# A helical minibinder against the HMA domain of rat copper-transporting ATPase 1

Target HMA domain: NKCYIQVSGMTCASCVANIERNLRREEGIYSVLVALMAGKAEVRYNPAVIQPRVIAELIRELGFGAV

Starting binder, 92 residues: SELARLRNAAYQVEDEIMDVLKDIKDEADKLPPKERRRIERLTAAARAENAARVDAIFAKYPPPQEAERLRPYIALQREFLPELRRILREAQ

A model of the two together, with the target as the first chain:
Amino acid sequence: NKCYIQVSGMTCASCVANIERNLRREEGIYSVLVALMAGKAEVRYNPAVIQPRVIAELIRELGFGAV
Amino acid sequence: SELARLRNAAYQVEDEIMDVLKDIKDEADKLPPKERRRIERLTAAARAENAARVDAIFAKYPPPQEAERLRPYIALQREFLPELRRILREAQ
């Protein structure tokens, strides 16, 4: 599956790398791509293992807004 | 307005970059492990250099100077695309 999560509070390119690195560690996530100015994350994931709500929560735990 | 046009240009170039990065990953995943790791290292190095240059731009133009940072940001990302496309060709 693929989902798009709206991300806010990203103020630097390092933030993008941090989000991508931390999300890629999670079981069930196949790929993460983040667009800094658009404020969106494209996540490919296994819905049997992880759901978009949890992915958004992980982004919020990193210190960013996520819906 | 000028700011809206700059934002839209940034969104467009970011979408193009995301598409190329996705293609690089898809092609690299088809390669033997040694070649895949080479492509992954090239991509990571290019992205790290681009990120450092973006951060330098943002440090030079702190908020509220959005237009002033978007113009060099867009130009930089447009230069980044052919670098990524070269890596994609190496993975194919």

The site spans three parts of the target. A loop carrying L36, M37 and A38 meets all three binder helices. The target's sheet, including S31, L33, A35, K40, E42 and R44, lies against binder helix 1, while a target helix bearing A13, S14, E20 and R24 faces binder helix 2.

All structures and outcomes here are computed predictions, not measurements. Each variant is made from the best design so far and compared with it.

## The M37 loop and the target helix

E14V changes a helix 1 glutamate that rests against target A35 and M37 and hydrogen-bonds to the backbone of L36, M37 and A38. By the model, the variant is less likely to bind. It has no reliable pose, plausibly because valine cannot supply those hydrogen bonds.

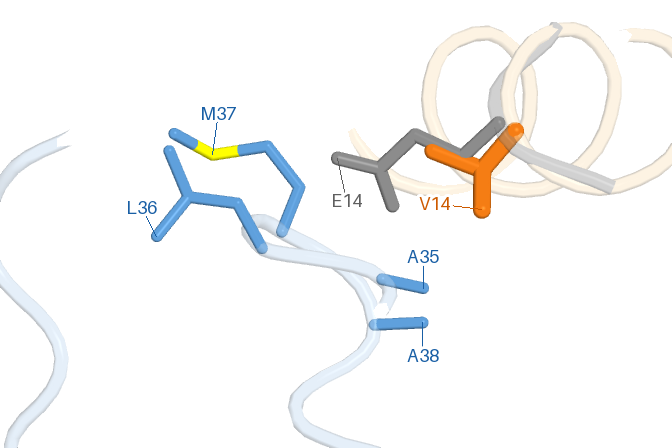
E14V laid onto the earlier pose near target A35 to A38, with the old side chain gray, the new one orange and target residues blue. These views use one predicted model apiece and draw its polar contacts as dashes; some don't hold up in repeat predictions, and the text doesn't count them.

D55W replaces a helix 2 aspartate that touches target A13 and hydrogen-bonds to its backbone and to S14. The model rates binding as less likely and cannot place the binder with confidence. The first turn of a helix exposes backbone NH groups, which probably favor a small acceptor over a bulky ring.

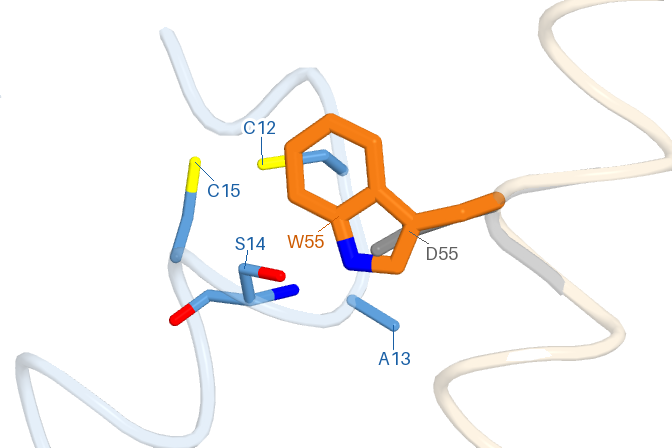
D55W on the earlier pose, beside target C12 to C15.

R47E reverses a charge on helix 2, where the arginine forms a salt bridge with target E20 and lies near R24. This variant is predicted to be less likely to bind. No dependable pose emerges, and I suspect that losing the E20 pairing outweighs any relief from repulsion by R24.

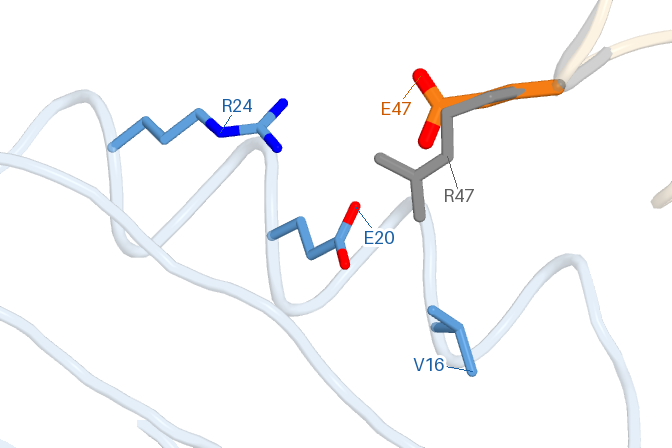
R47E on the earlier pose, with target V16, E20 and R24.

R47Y puts a neutral aromatic in place of the same partner of target E20. Binding comes out less likely in the model, with the pose unresolved. Since tyrosine adds no negative charge, the missing salt bridge is the simplest explanation for both results.

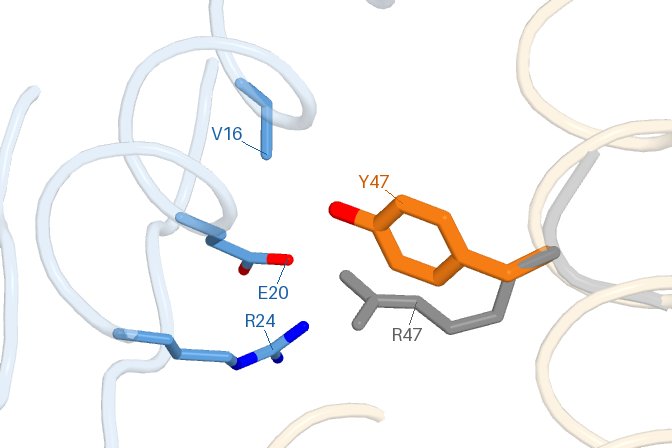
R47Y on the earlier pose, near target V16, E20 and R24.

A10L enlarges a helix 1 alanine that touches target M37. The model finds it about as likely to bind, so the starting design stays. The binder adopts a different pose, however, with the leucine just grazing target L33, so this does not show that leucine fits the original arrangement.

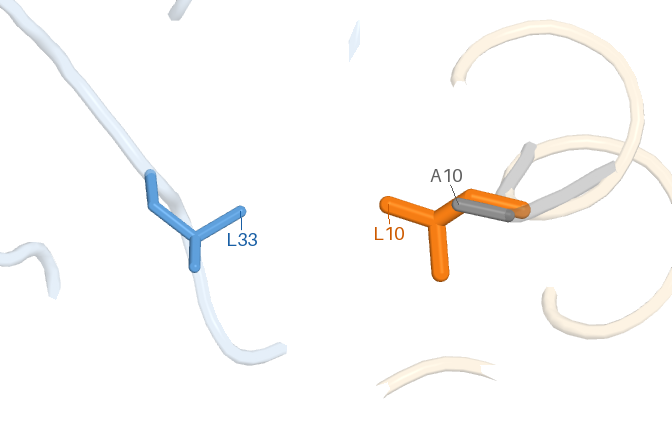
A10L and target L33, with the old binder laid onto the new pose.

D55F trades the aspartate that hydrogen-bonds to target A13 and S14 for phenylalanine. The variant is less likely to bind, by the model, and its placement is uncertain. Like tryptophan, phenylalanine has no oxygen to offer the start of the target helix, which may explain the loss.

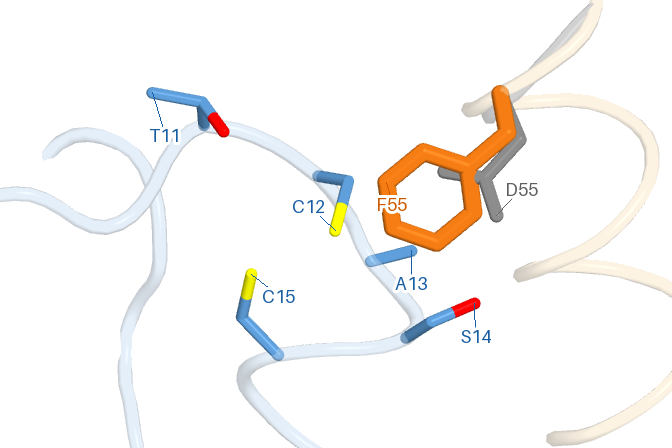
D55F on the earlier pose, beside target T11 to C15.

E14L+D55Y changes both carboxylates that bond to target backbone, one at the M37 loop and one at A13. The model judges the pair less likely to bind and gives no trustworthy pose. Either mutation could be responsible, as both positions were sensitive alone.

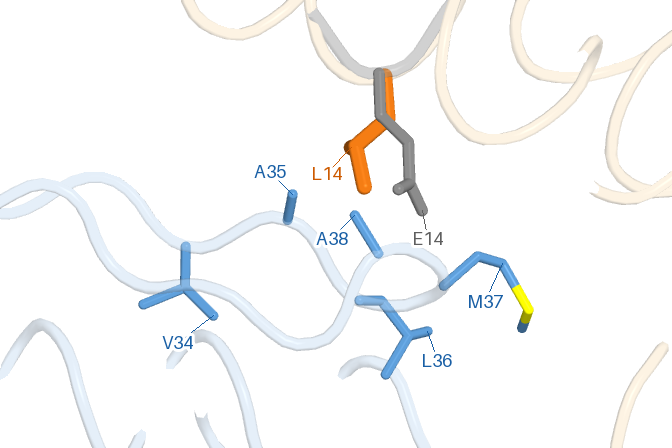
E14L on the earlier pose, with target V34 to A38.

Y11M+E14I alters the binder tyrosine lying against target M37 and A38, along with the glutamate holding that loop. Predicted binding is less likely, with no settled pose. Losing the glutamate's hydrogen bonds could suffice, so the effect of Y11M remains unknown.

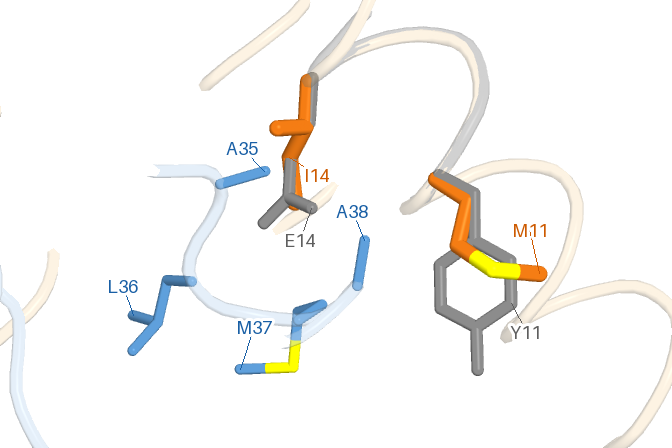
Y11M+E14I on the earlier pose, next to target A35 to A38.

E14W sets a large ring where the glutamate meets the backbone of target L36 to A38. By the model, this binder is less likely to bind. It cannot be placed reliably, and extra hydrophobic surface seems a poor substitute for the carboxylate.

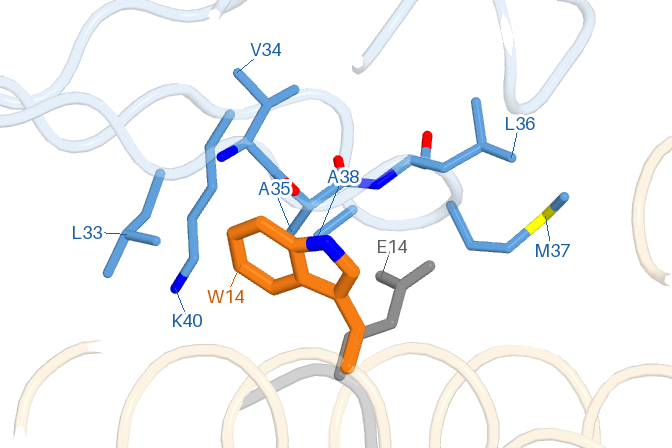
E14W on the earlier pose, with target L33 to A38 and K40.

D55N turns the aspartate at target A13 and S14 into its amide. The model makes this variant more likely to bind, and it becomes the best design so far. Asparagine keeps the hydrogen bond to the A13 backbone, and elsewhere binder K22 gains a salt bridge with target E42. The position appears to need the right shape and an acceptor more than a charge, though the local contacts do not explain the gain.

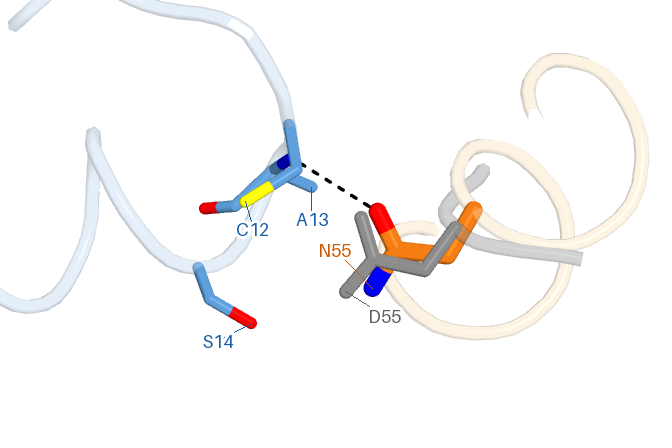
D55N beside target C12, A13 and S14.

N55D+F80L restores aspartate opposite the target A13 backbone and changes a helix 3 phenylalanine that has no consistent target contact. The result is far less likely to bind, by the model, and has no reliable pose. The reversal presumably costs the earlier gain, and F80L may disturb the binder's own packing, but their shares are uncertain.

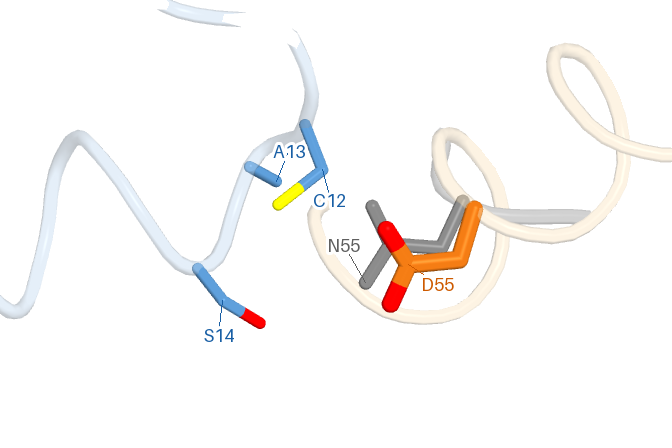
N55D on the earlier pose, with target C12, A13 and S14.

F58M swaps a helix 2 ring nestled against target C12 and L36 for a flexible chain. The model rates binding far less likely and leaves the pose in doubt. In this background, the ring may help seat helix 2 against the two target loops.

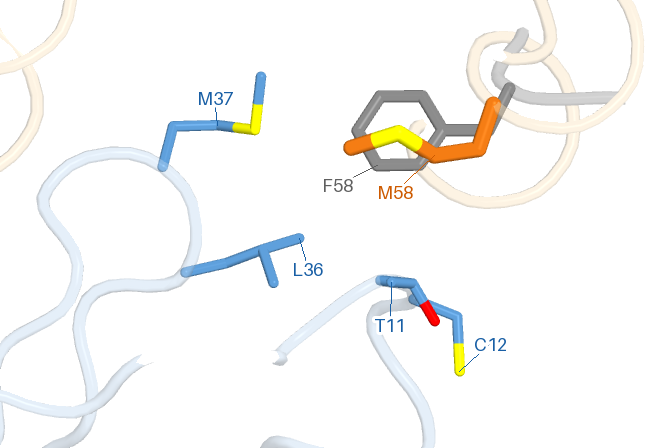
F58M among target T11, C12, L36 and M37.

A10W+E14L changes two binder residues that touch target M37, including the glutamate bonded to the loop backbone. This combination is predicted less likely to bind, with no convincing placement. That fits the other E14 replacements and says little about A10W itself.

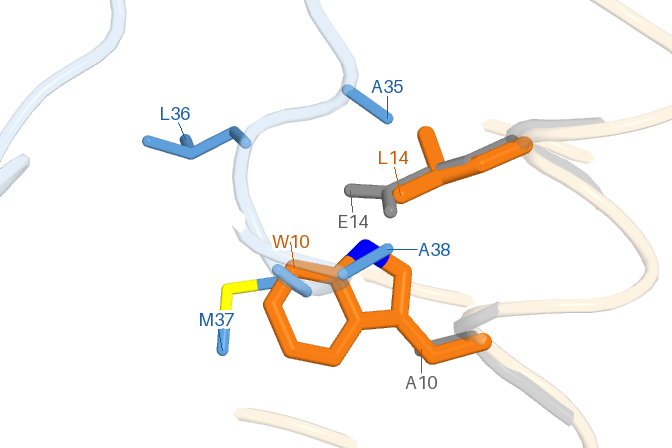
A10W+E14L on the earlier pose, near target A35 to A38.

N55T+Y73W replaces the asparagine bonded to target A13 and a helix 3 tyrosine resting on target M37. Binding becomes far less likely in the model, and no clear pose results. Threonine may be too short for the hydrogen bond, or tryptophan may crowd the loop; the pair cannot distinguish these.

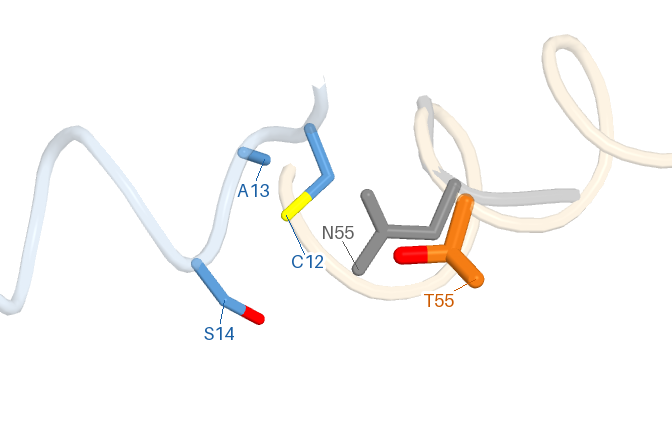
N55T on the earlier pose, beside target C12, A13 and S14.

## The sheet around L33 and E42

K22Y changes a helix 1 lysine that lies across target L33 and E42, pairing with E42 but sitting near the like charge of target K2. By the model, the variant is more likely to bind, and it is carried forward with D55N. Tyrosine covers target L33, E42 and R44 and hydrogen-bonds to the E42 backbone. A ring probably suits the shelf formed by the leucine and the aliphatic stems of its charged neighbors, while avoiding repulsion from K2.

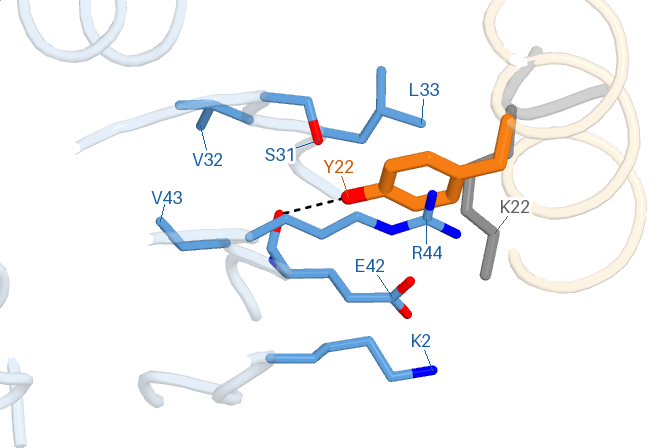
K22Y with target K2, S31 to L33 and E42 to R44.

Y22E puts an acid in place of that ring over target L33, E42 and R44. The model finds it less likely to bind. Glutamate forms a salt bridge with target K2 and touches R44, and binder M18 picks up contact with target K40, but the new charge lies close to E42. Either charge at position 22 thus meets a like charge, and the lost ring packing probably matters too.

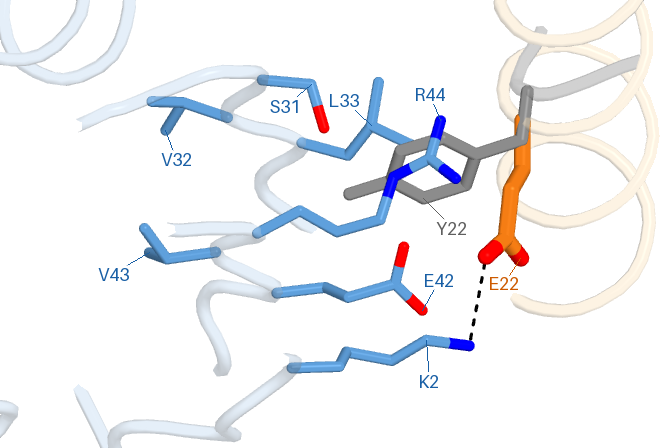
Y22E with target K2, S31 to L33 and E42 to R44.

Y22F+F58M removes the hydroxyl bonded to the target E42 backbone and replaces the ring now touching target T11, C12 and L36. The pair is more likely to bind, by the model, and both mutations are kept. Binder F22 retains the contacts with target L33, E42 and R44, suggesting that the hydroxyl is dispensable, while binder M58 settles against target M37. Neither mutation can take the credit alone. F58M fared very poorly with lysine at 22, so its effect seems to depend on background; perhaps an aromatic on the sheet makes the ring at 58 less necessary.

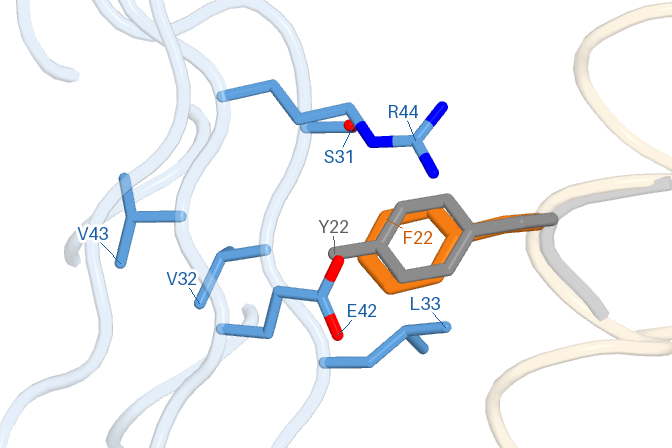
Y22F over target S31 to L33 and E42 to R44.

M18H replaces a helix 1 methionine lying on target L33 and A35. The prediction is that binding is less likely. Histidine keeps both contacts, adds target V34, and hydrogen-bonds to the V34 backbone and to E42. These contacts do not explain the loss, although burying a polar ring may cost more than its hydrogen bonds repay.

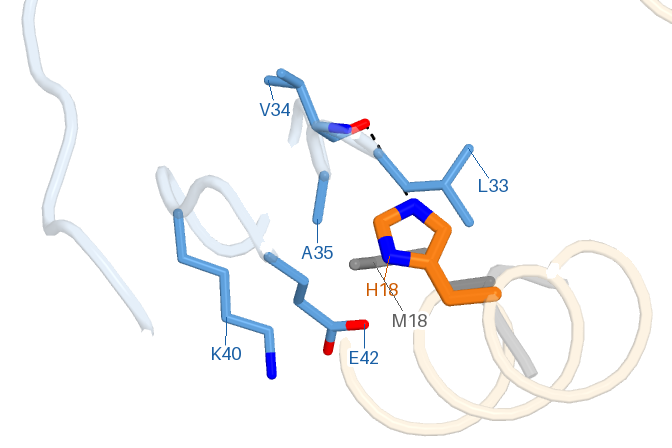
M18H with target L33, V34, A35, K40 and E42.

## The whole interface

The best design overall carries K22F+D55N+F58M: SELARLRNAAYQVEDEIMDVLFDIKDEADKLPPKERRRIERLTAAARAENAARVNAIMAKYPPPQEAERLRPYIALQREFLPELRRILREAQ

By the model, it is far more likely to bind than the starting design, and its interface is predicted with confidence.

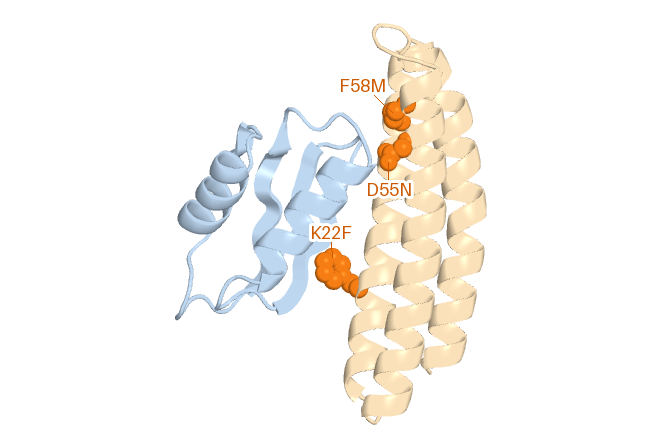
The final complex, with the target pale blue, the binder pale orange and side chains that differ from the start as orange spheres.

The predictions favor hydrogen-bond acceptors facing exposed target backbone: glutamate at binder position 14 for the M37 loop, and asparagine at 55, which bonds to both target A13 and S14 in the final complex. They also favor arginine at 47 opposite target E20, an aromatic at 22 over target L33, E42 and R44, and methionine over histidine at 18.

Binder A10, Y11, M58, L70 and Y73 surround target M37, while binder D15 and D26 pair with target K40 and R44, though most of these were never varied alone. Methionine at 58 is supported only alongside F22. By the model, the things to avoid are hydrophobic replacements at 14, aromatics at 55, loss of the arginine at 47, and either charge at 22.